Engineer: The target is a phage tail protein from Pseudomonadota: MPTVTYVTKMFDRLDRICFERYGSTSNQIVEWVIEQNPGIEERGMVLPIGLTISLPEAPKALTAPPVLKTLFLWD
The starting minibinder is: SDLEERIKRQLKSAKSKEDYLRVIRENIEKARSFVRRGDREKVQELNLFMALLYAAVRRREPSLAREIRRLKEEFRRIVRNH

Structure prediction before any mutation:
Amino acid sequence: MPTVTYVTKMFDRLDRICFERYGSTSNQIVEWVIEQNPGIEERGMVLPIGLTISLPEAPKALTAPPVLKTLFLWD
Amino acid sequence: SDLEERIKRQLKSAKSKEDYLRVIRENIEKARSFVRRGDREKVQELNLFMALLYAAVRRREPSLAREIRRLKEEFRRIVRNH
């Protein structure tokens, strides 16, 4: 069972961490990760070094490629 | 980031729930300019800020959560429809 935790480094941002772990920030993946890490929303956009973050395997609905794709500015 | 610090300072000086929402709305309207200029970094920063803000508001000030969610949705439409 892949239990995935990540220890933050200097200048980490949650959206970038989510992109590295899940390949996208589409389908509200960042919001879902916040739900898996209650209280992280209080730490600021730049996370402190040494914070342990849970990044479990996401539900297929959040990580499935879209059937039809629209270009987004940040994709 | 300068964006986060500036918005937080504006929110700290808000004197009512109406002021709070007005500050957020004004900053979301800046997204139109960020998109037009192709300032991808500012768009991403604002997107992350809104996600964190909504989560915090849901817990601390639930009476504003619906309005913040609506503003988050409006921001997403602005970015998608540029």
């Amino acid at each position: 069972m892949p239990t995935v935790t990540y220890v933050t480094k200097m200048f980490d941002r949650l959206d970038r961490i989510c992109f590295e772990r899940y390949g996208s920030t589409s389908n509200q993946i960042v919001e879902w990760v916040i739900e898996q890490n209650p209280g992280i929303e209080e730490r600021g956009m730049v996370l402190p070094i040494g914070l342990t973050i849970s990044l479990p395997e996401a539900p297929k609905a959040l990580t499935a490629p879209p059937v039809l794709k629209t270009l987004f500015l940040w994709d | 980031s300068d964006l986060e610090e500036r918005i937080k300072r504006q929110l700290k000086s808000a004197k009512s729930k109406e002021d709070y929402l007005r500050v957020i709305r004004e900053n979301i309207e800046k997204a139109r300019s960020f998109v037009r200029r192709g300032d991808r970094e500012k768009v991403q920063e604002l997107n992350l800020f809104m996600a964190l803000l909504y989560a915090a508001v849901r817990r601390r000030e639930p009476s504003l959560a619906r309005e913040i969610r609506r503003l988050k949705e409006e921001f997403r439409r602005i970015v998608r429809n540029h």

Analyst: All structures and binding outcomes here are computer predictions, not measurements.

Engineer: The first step changes the binder's serine 1 to lysine, arginine 40 to asparagine and glutamine 44 to asparagine. What happens?

Analyst: Ser1, in a loop, grazes target Met45. On helix 3, Arg40 has no stable contact and Gln44 brushes target Arg13 and Asp15. Predicted affinity falls, so the starting design remains the template. None of the new residues holds a contact, and the binder shifts. It gains contacts with target Asn27, Val30 and Gly44, but loses salt bridges to target Arg13 and Arg16 and some packing on Met45. Which substitution causes this is unclear.

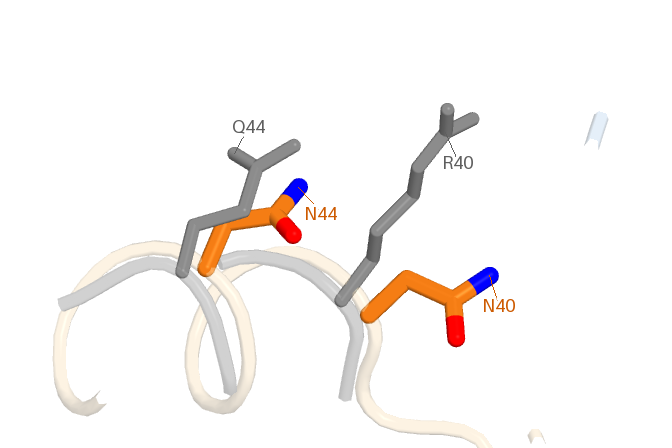
Arginine 40 to asparagine and glutamine 44 to asparagine, with old side chains gray and new ones orange; target residues, otherwise blue, are too distant to appear. In every panel, a dashed line is a polar contact in that particular model; a bond that most other predictions lack is treated as absent in the text.

Engineer: What about arginine 40 to glutamate, lysine 72 to glutamate and arginine 76 to tryptophan?

Analyst: Of these, only Lys72, on helix 4, has a steady partner, forming a salt bridge with target Glu31. Predicted affinity falls sharply, and the binder cannot be placed reliably. Putting one acid opposite another is a plausible cause.

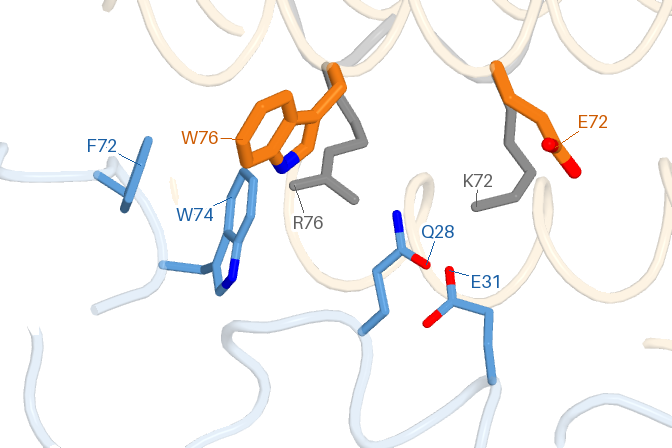
Arginine 76 to tryptophan and lysine 72 to glutamate, overlaid on the template's pose near target Glu31, Phe72 and Trp74.

Engineer: And glutamate 45 to tyrosine with alanine 51 to phenylalanine?

Analyst: Both sit on helix 3. Binder Glu45 pairs with target Arg13 and rests against Met45, while Ala51 meets target Glu31. This variant comes out far behind in the prediction, with no dependable binding arrangement. The bulky rings may crowd the interface.

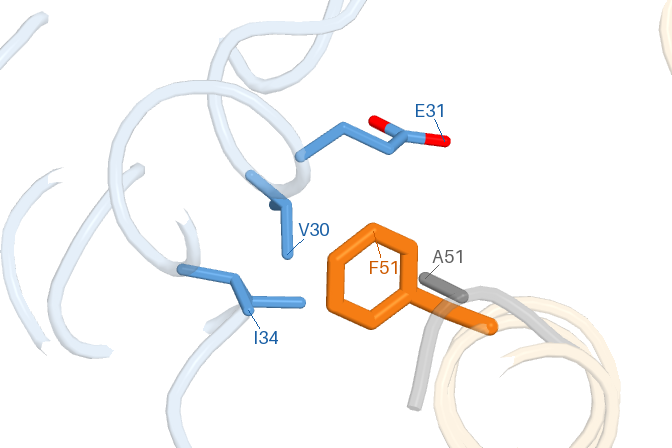
Alanine 51 to phenylalanine, overlaid on the template's pose beside target Val30, Glu31 and Ile34.

Engineer: How do glutamate 4 to leucine and leucine 52 to phenylalanine fare?

Analyst: Glu4, on helix 1, lies against target Met45 and hydrogen-bonds to its backbone. Leu52, on helix 3, nestles among target Ile34, Glu41 and Met45. This is expected to be a much weaker binder, and its placement is uncertain. Leucine's side chain cannot hydrogen-bond, and phenylalanine may be too large for its site.

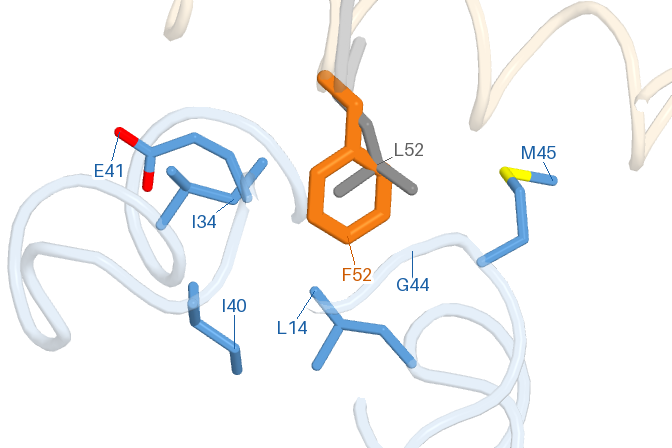
Leucine 52 to phenylalanine among target Ile34, Glu41 and Met45.

Engineer: What comes of leucine 48 to glycine and arginine 59 to lysine?

Analyst: On helix 3, Leu48 covers target Arg13, Asp15 and Met45, and Arg59 forms a salt bridge with target Glu41. Predicted affinity falls steeply, leaving no trustworthy complex. Lysine keeps the charge, so glycine is the likelier culprit: it removes the packing side chain and tends to destabilize helices.

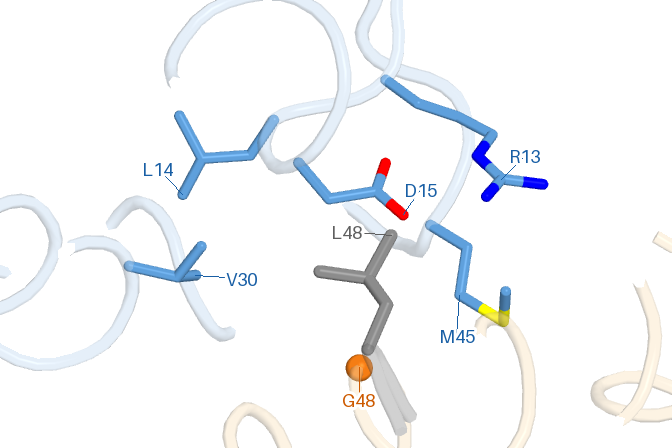
Leucine 48 to glycine, overlaid on the template's pose near target Arg13, Asp15 and Met45.

Engineer: Next come glutamine 44 to isoleucine, alanine 51 to leucine and arginine 60 to glutamine. What follows?

Analyst: Gln44 skims target Arg13 and Asp15, Ala51 touches target Glu31, and Arg60 pairs with target Glu42. Predicted affinity rises, and all three substitutions enter the template. Leu51 spans target Asn27, Val30 and Glu31, Ile44 remains marginal, and Gln60 has no lasting contact. Leucine's wider packing probably helps, though it is not tested alone. The salt bridges to target Arg13 and Arg16 and binder Glu4's packing on target Met45 disappear, as in the first step, so they seem dispensable.

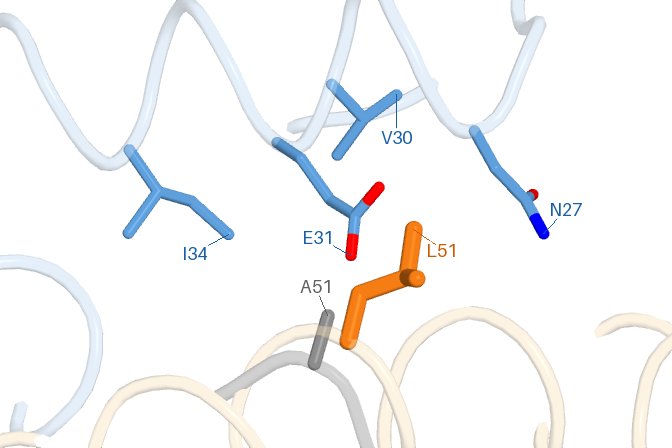
Alanine 51 to leucine beside target Asn27, Val30, Glu31 and Ile34.

Engineer: On that template, what do serine 1 to leucine and alanine 56 to arginine do?

Analyst: Ser1 now has no regular partner, and Ala56, on helix 3, just reaches target Glu41. Predicted affinity is about level, so the template stays. Leu1 remains unengaged, while Arg56 lies against target Glu42 without a salt bridge. That extra contact apparently adds little.

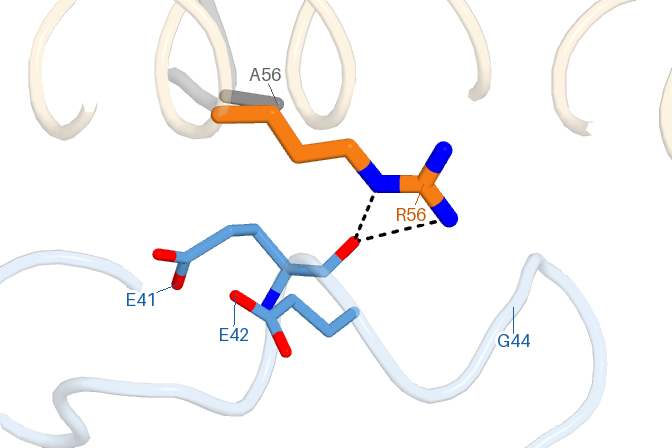
Alanine 56 to arginine near target Glu41, Glu42 and Gly44.

Engineer: How about alanine 55 to lysine with lysine 72 to arginine?

Analyst: Ala55, on helix 3, sits against target Glu41, and Lys72 pairs with target Glu31. The variant is expected to bind far more weakly, and its contacts cannot be read. Position 55 may lack room for lysine despite the nearby acid, although arginine's different shape at 72 could also matter.

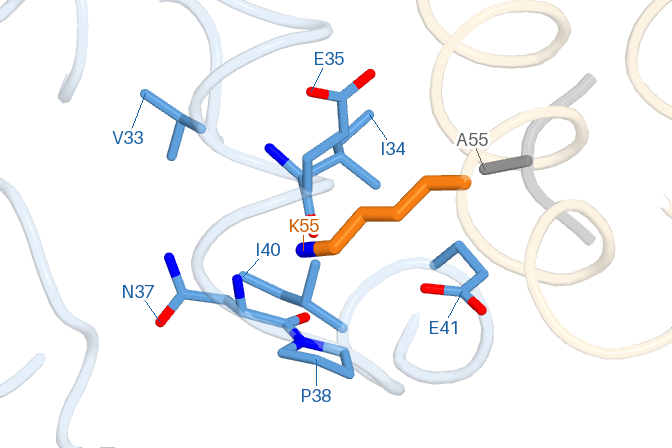
Alanine 55 to lysine, overlaid on the template's pose near target Ile34, Ile40 and Glu41.

Engineer: And phenylalanine 49 to valine with lysine 72 to tyrosine?

Analyst: Phe49, on helix 3, lightly touches target Met45, while Lys72 bridges to target Glu31. The pair comes out well behind in the prediction, without a settled pose. Tyrosine gives up the positive charge and valine suits helices poorly, so either could contribute.

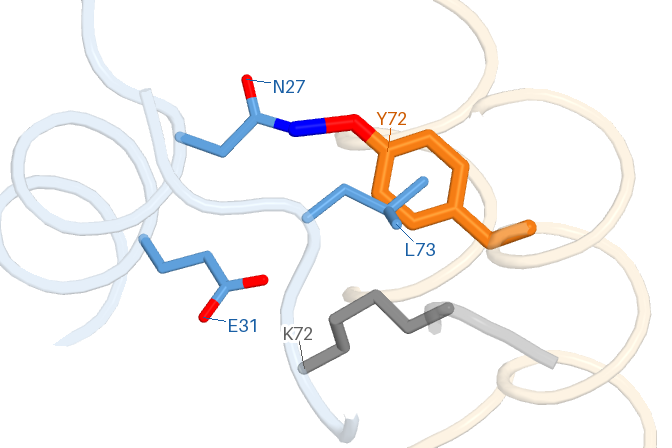
Lysine 72 to tyrosine near target Asn27, Glu31 and Leu73.

Engineer: What happens with leucine 48 to isoleucine and arginine 59 to valine?

Analyst: Leu48 contacts target Arg13, Asp15 and Met45, and Arg59 now pairs with both target Glu41 and Glu42. Predicted affinity falls a long way, and no convincing complex emerges. Valine cannot make those salt bridges, and isoleucine's branch near the backbone may disturb the packing.

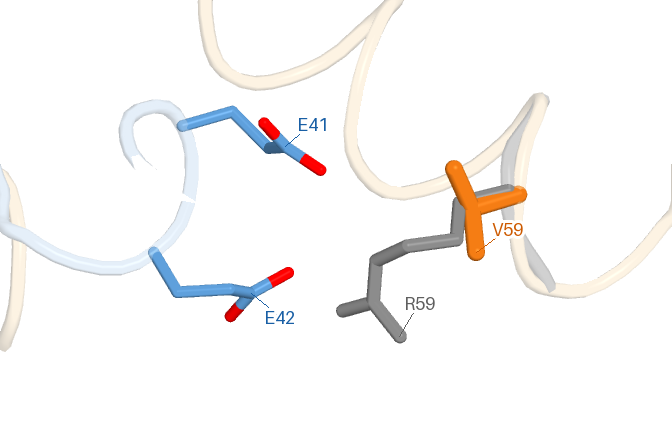
Arginine 59 to valine, overlaid on the template's pose beside target Glu41 and Glu42.

Engineer: What about isoleucine 44 to glutamine, asparagine 47 to arginine and leucine 51 to alanine?

Analyst: Ile44 grazes target Arg13 and Asp15. Along the same helix, Asn47 hydrogen-bonds to target Asn27, and Leu51 covers target Asn27, Val30 and Glu31. A much weaker binder is expected, with its position unresolved. Two substitutions restore starting residues, presumably surrendering leucine's packing, and the long arginine may disrupt the hydrogen bond.

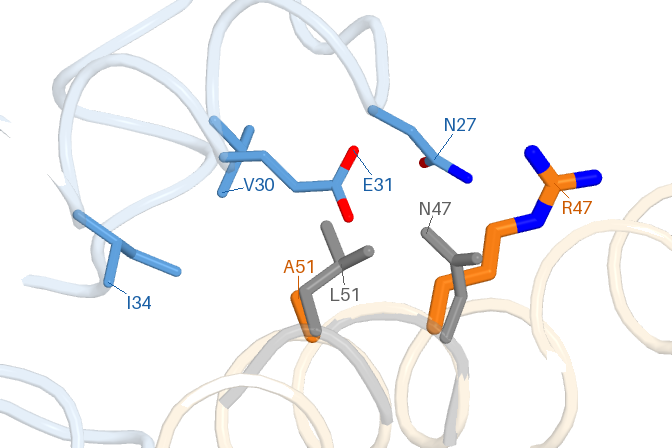
Leucine 51 to alanine and asparagine 47 to arginine, overlaid on the template's pose near target Asn27, Val30 and Glu31.

Engineer: How does leucine 48 to lysine fare alongside asparagine 81 to aspartate?

Analyst: Leu48 rests on target Arg13, Asp15 and Met45, whereas Asn81, on helix 4, has no steady target partner. Predicted affinity falls heavily, and the docking is unreliable. That points toward position 48, where a charge probably substitutes poorly for hydrophobic packing.

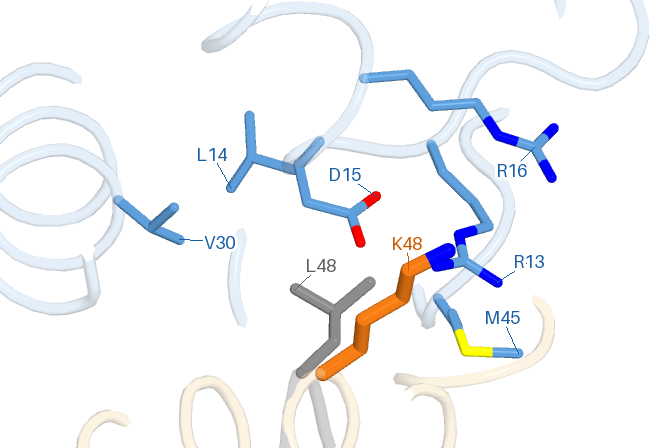
Leucine 48 to lysine, overlaid on the template's pose near target Arg13, Asp15 and Met45.

Engineer: And glutamate 4 to glutamine with alanine 56 to methionine?

Analyst: In this template Glu4 only brushes target Arg43 and Gly44, and Ala56 grazes target Glu41. The variant comes out ahead in the prediction and becomes the template. Gln4 lies against target Gly44 and hydrogen-bonds to the Met45 backbone, while Met56 stretches along target Glu41 and Glu42. A neutral amide may suit that backbone, and flexible methionine may fit the glutamates' carbon stems. Either could account for the gain.

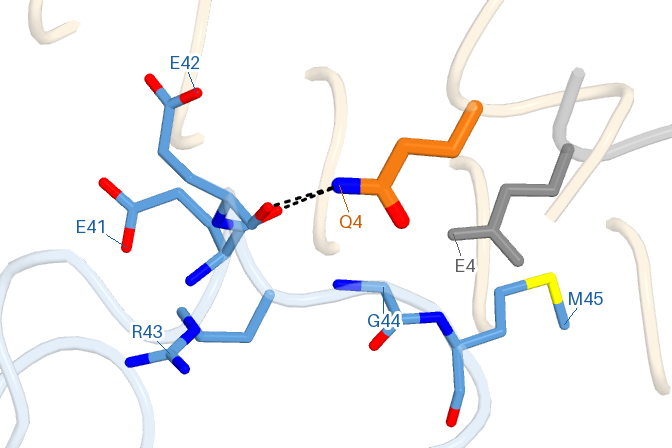
Glutamate 4 to glutamine beside target Arg43, Gly44 and Met45.

Engineer: What do phenylalanine 49 to isoleucine and arginine 59 to lysine do?

Analyst: Phe49 now packs against target Met45. Arg59 bridges to target Glu41 and Glu42 and also leans on the latter. This is expected to be a stronger binder, and both substitutions carry forward. Ile49 keeps the packing, Lys59 keeps the salt bridges, and binder Leu52 additionally reaches target Gly44. Smaller side chains may let the helix settle better. Lysine's presence here also supports blaming glycine at 48 in their earlier pairing.

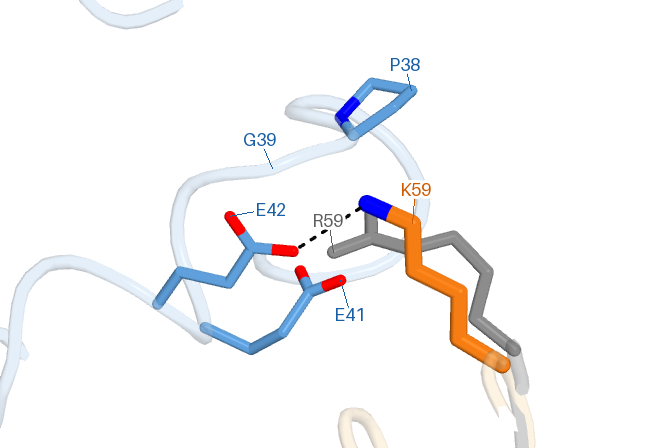
Arginine 59 to lysine near target Glu41 and Glu42.

Engineer: How about leucine 48 to alanine with leucine 52 to methionine?

Analyst: Leu48 touches target Asp15 and Met45, and Leu52 sits among target Ile34, Glu41, Gly44 and Met45. Predicted affinity falls sharply, with no credible pose to inspect. Alanine probably leaves a gap, and methionine may not reproduce leucine's branched fit.

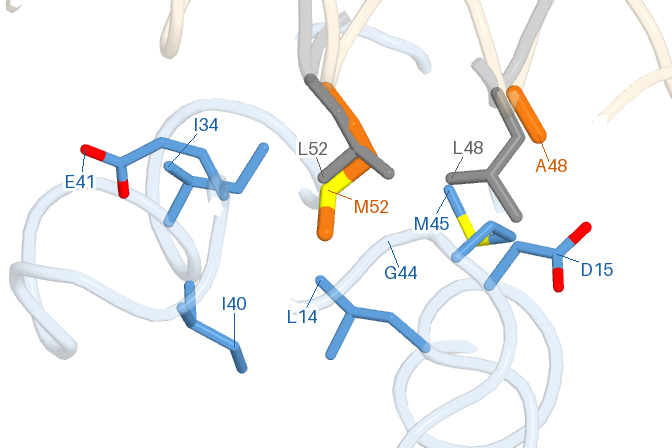
Leucine 52 to methionine and leucine 48 to alanine among target Asp15, Ile34, Glu41 and Met45.

Engineer: What follows from isoleucine 49 to valine and alanine 55 to glutamate?

Analyst: Ile49 meets target Met45, and Ala55 meets target Glu41. This step comes out far behind in the prediction, and the binding geometry is uncertain. Glutamate likely brings both bulk and repulsion beside target Glu41, while valine may lose some packing.

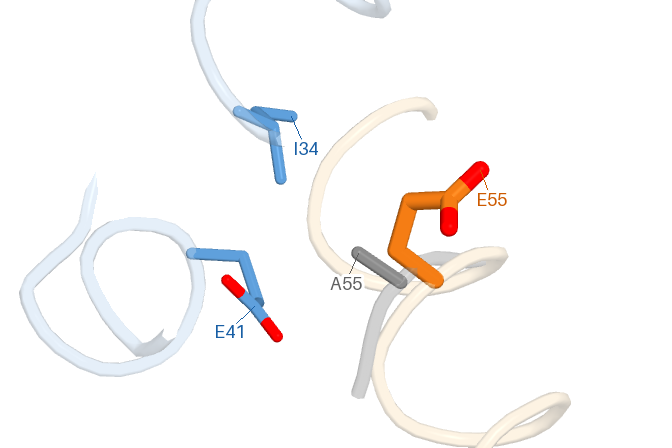
Alanine 55 to glutamate beside target Ile34 and Glu41.

Engineer: And leucine 52 to isoleucine with lysine 59 to histidine?

Analyst: Leu52 fits among target Ile34, Glu41, Gly44 and Met45, while Lys59 pairs with target Glu41 and Glu42. Expected binding is much weaker, and no reliable contacts emerge. Histidine is shorter and mostly neutral, so it probably loses the salt bridges, and isoleucine may branch in an awkward place.

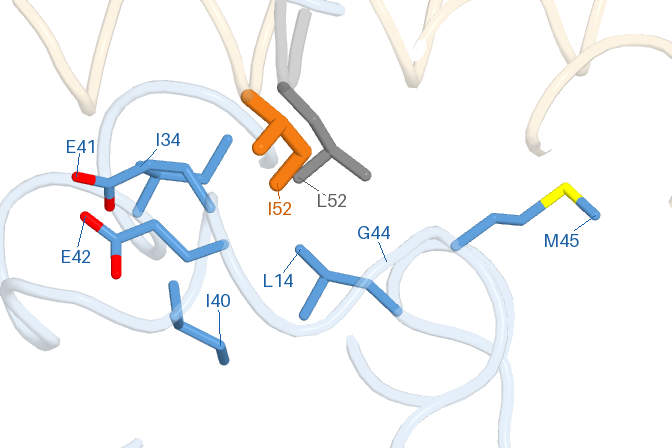
Leucine 52 to isoleucine, overlaid on the template's pose among target Ile34, Glu41, Gly44 and Met45.

Engineer: What about leucine 51 to valine, methionine 56 to asparagine and lysine 59 to tyrosine?

Analyst: Leu51 covers target Asn27, Val30 and Glu31. Met56 lies along target Glu41 and Glu42, the acids that Lys59 pairs with. Predicted affinity falls steeply, and the binder has no clear placement. Shortening two packing side chains while removing a positive charge plausibly loosens several parts of the interface together.

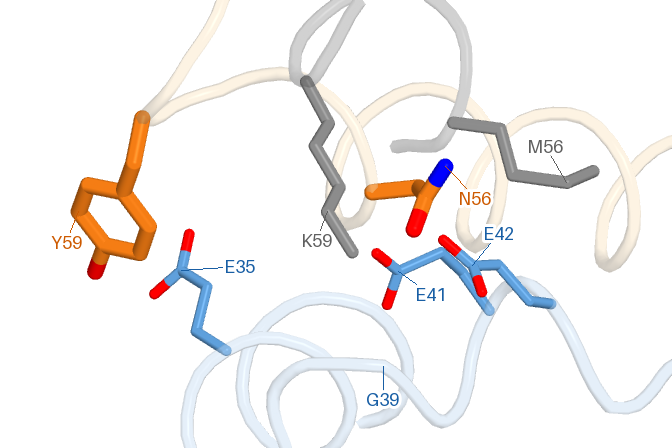
Lysine 59 to tyrosine and methionine 56 to asparagine, overlaid on the template's pose near target Glu41 and Glu42.

Engineer: Which design is best overall?

Analyst: The template carrying Gln4, Ile44, Ile49, Leu51, Met56, Lys59 and Gln60 comes out far ahead of the start in the prediction, with moderate confidence in its interface. Its sequence is: SDLQERIKRQLKSAKSKEDYLRVIRENIEKARSFVRRGDREKVIELNLIMLLLYAMVRKQEPSLAREIRRLKEEFRRIVRNH

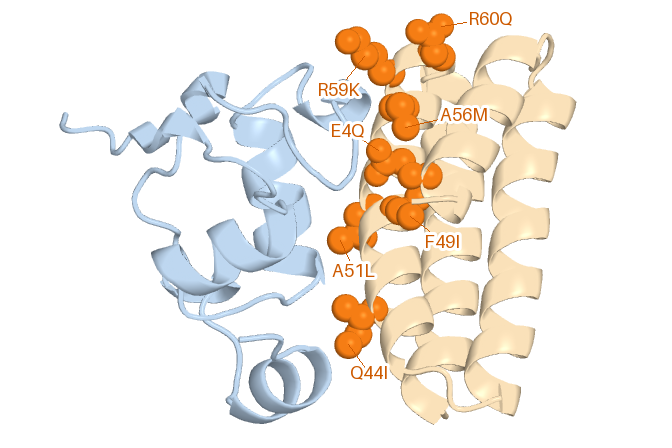
The final complex, with the target pale blue, the binder pale orange and side chains that differ from the start as orange spheres.

Engineer: What does this target want from a binder?

Analyst: The predictions favor a hydrophobic face on helix 3. Binder Leu48, Ile49 and Leu52 gather around target Met45, assisted by binder Glu45, and Leu52 also reaches target Ile34. Leu51 covers target Asn27, Val30 and Glu31, small Ala55 fits against target Glu41, and Met56 lies along target Glu41 and Glu42.

Around that face, they favor positive charges opposite the target's acids: binder Lys59 for Glu41 and Glu42, and binder Lys72 for Glu31. Neutral amides supply hydrogen bonds, from binder Gln4 to the target's Met45 backbone and from binder Asn47 to target Asn27.

They disfavor replacing the leucines at 48 and 52, even with similar side chains, putting a larger charged residue at 55, or removing the positive charge at 59 or 72. Every step combines substitutions, so these preferences for individual positions remain inferences.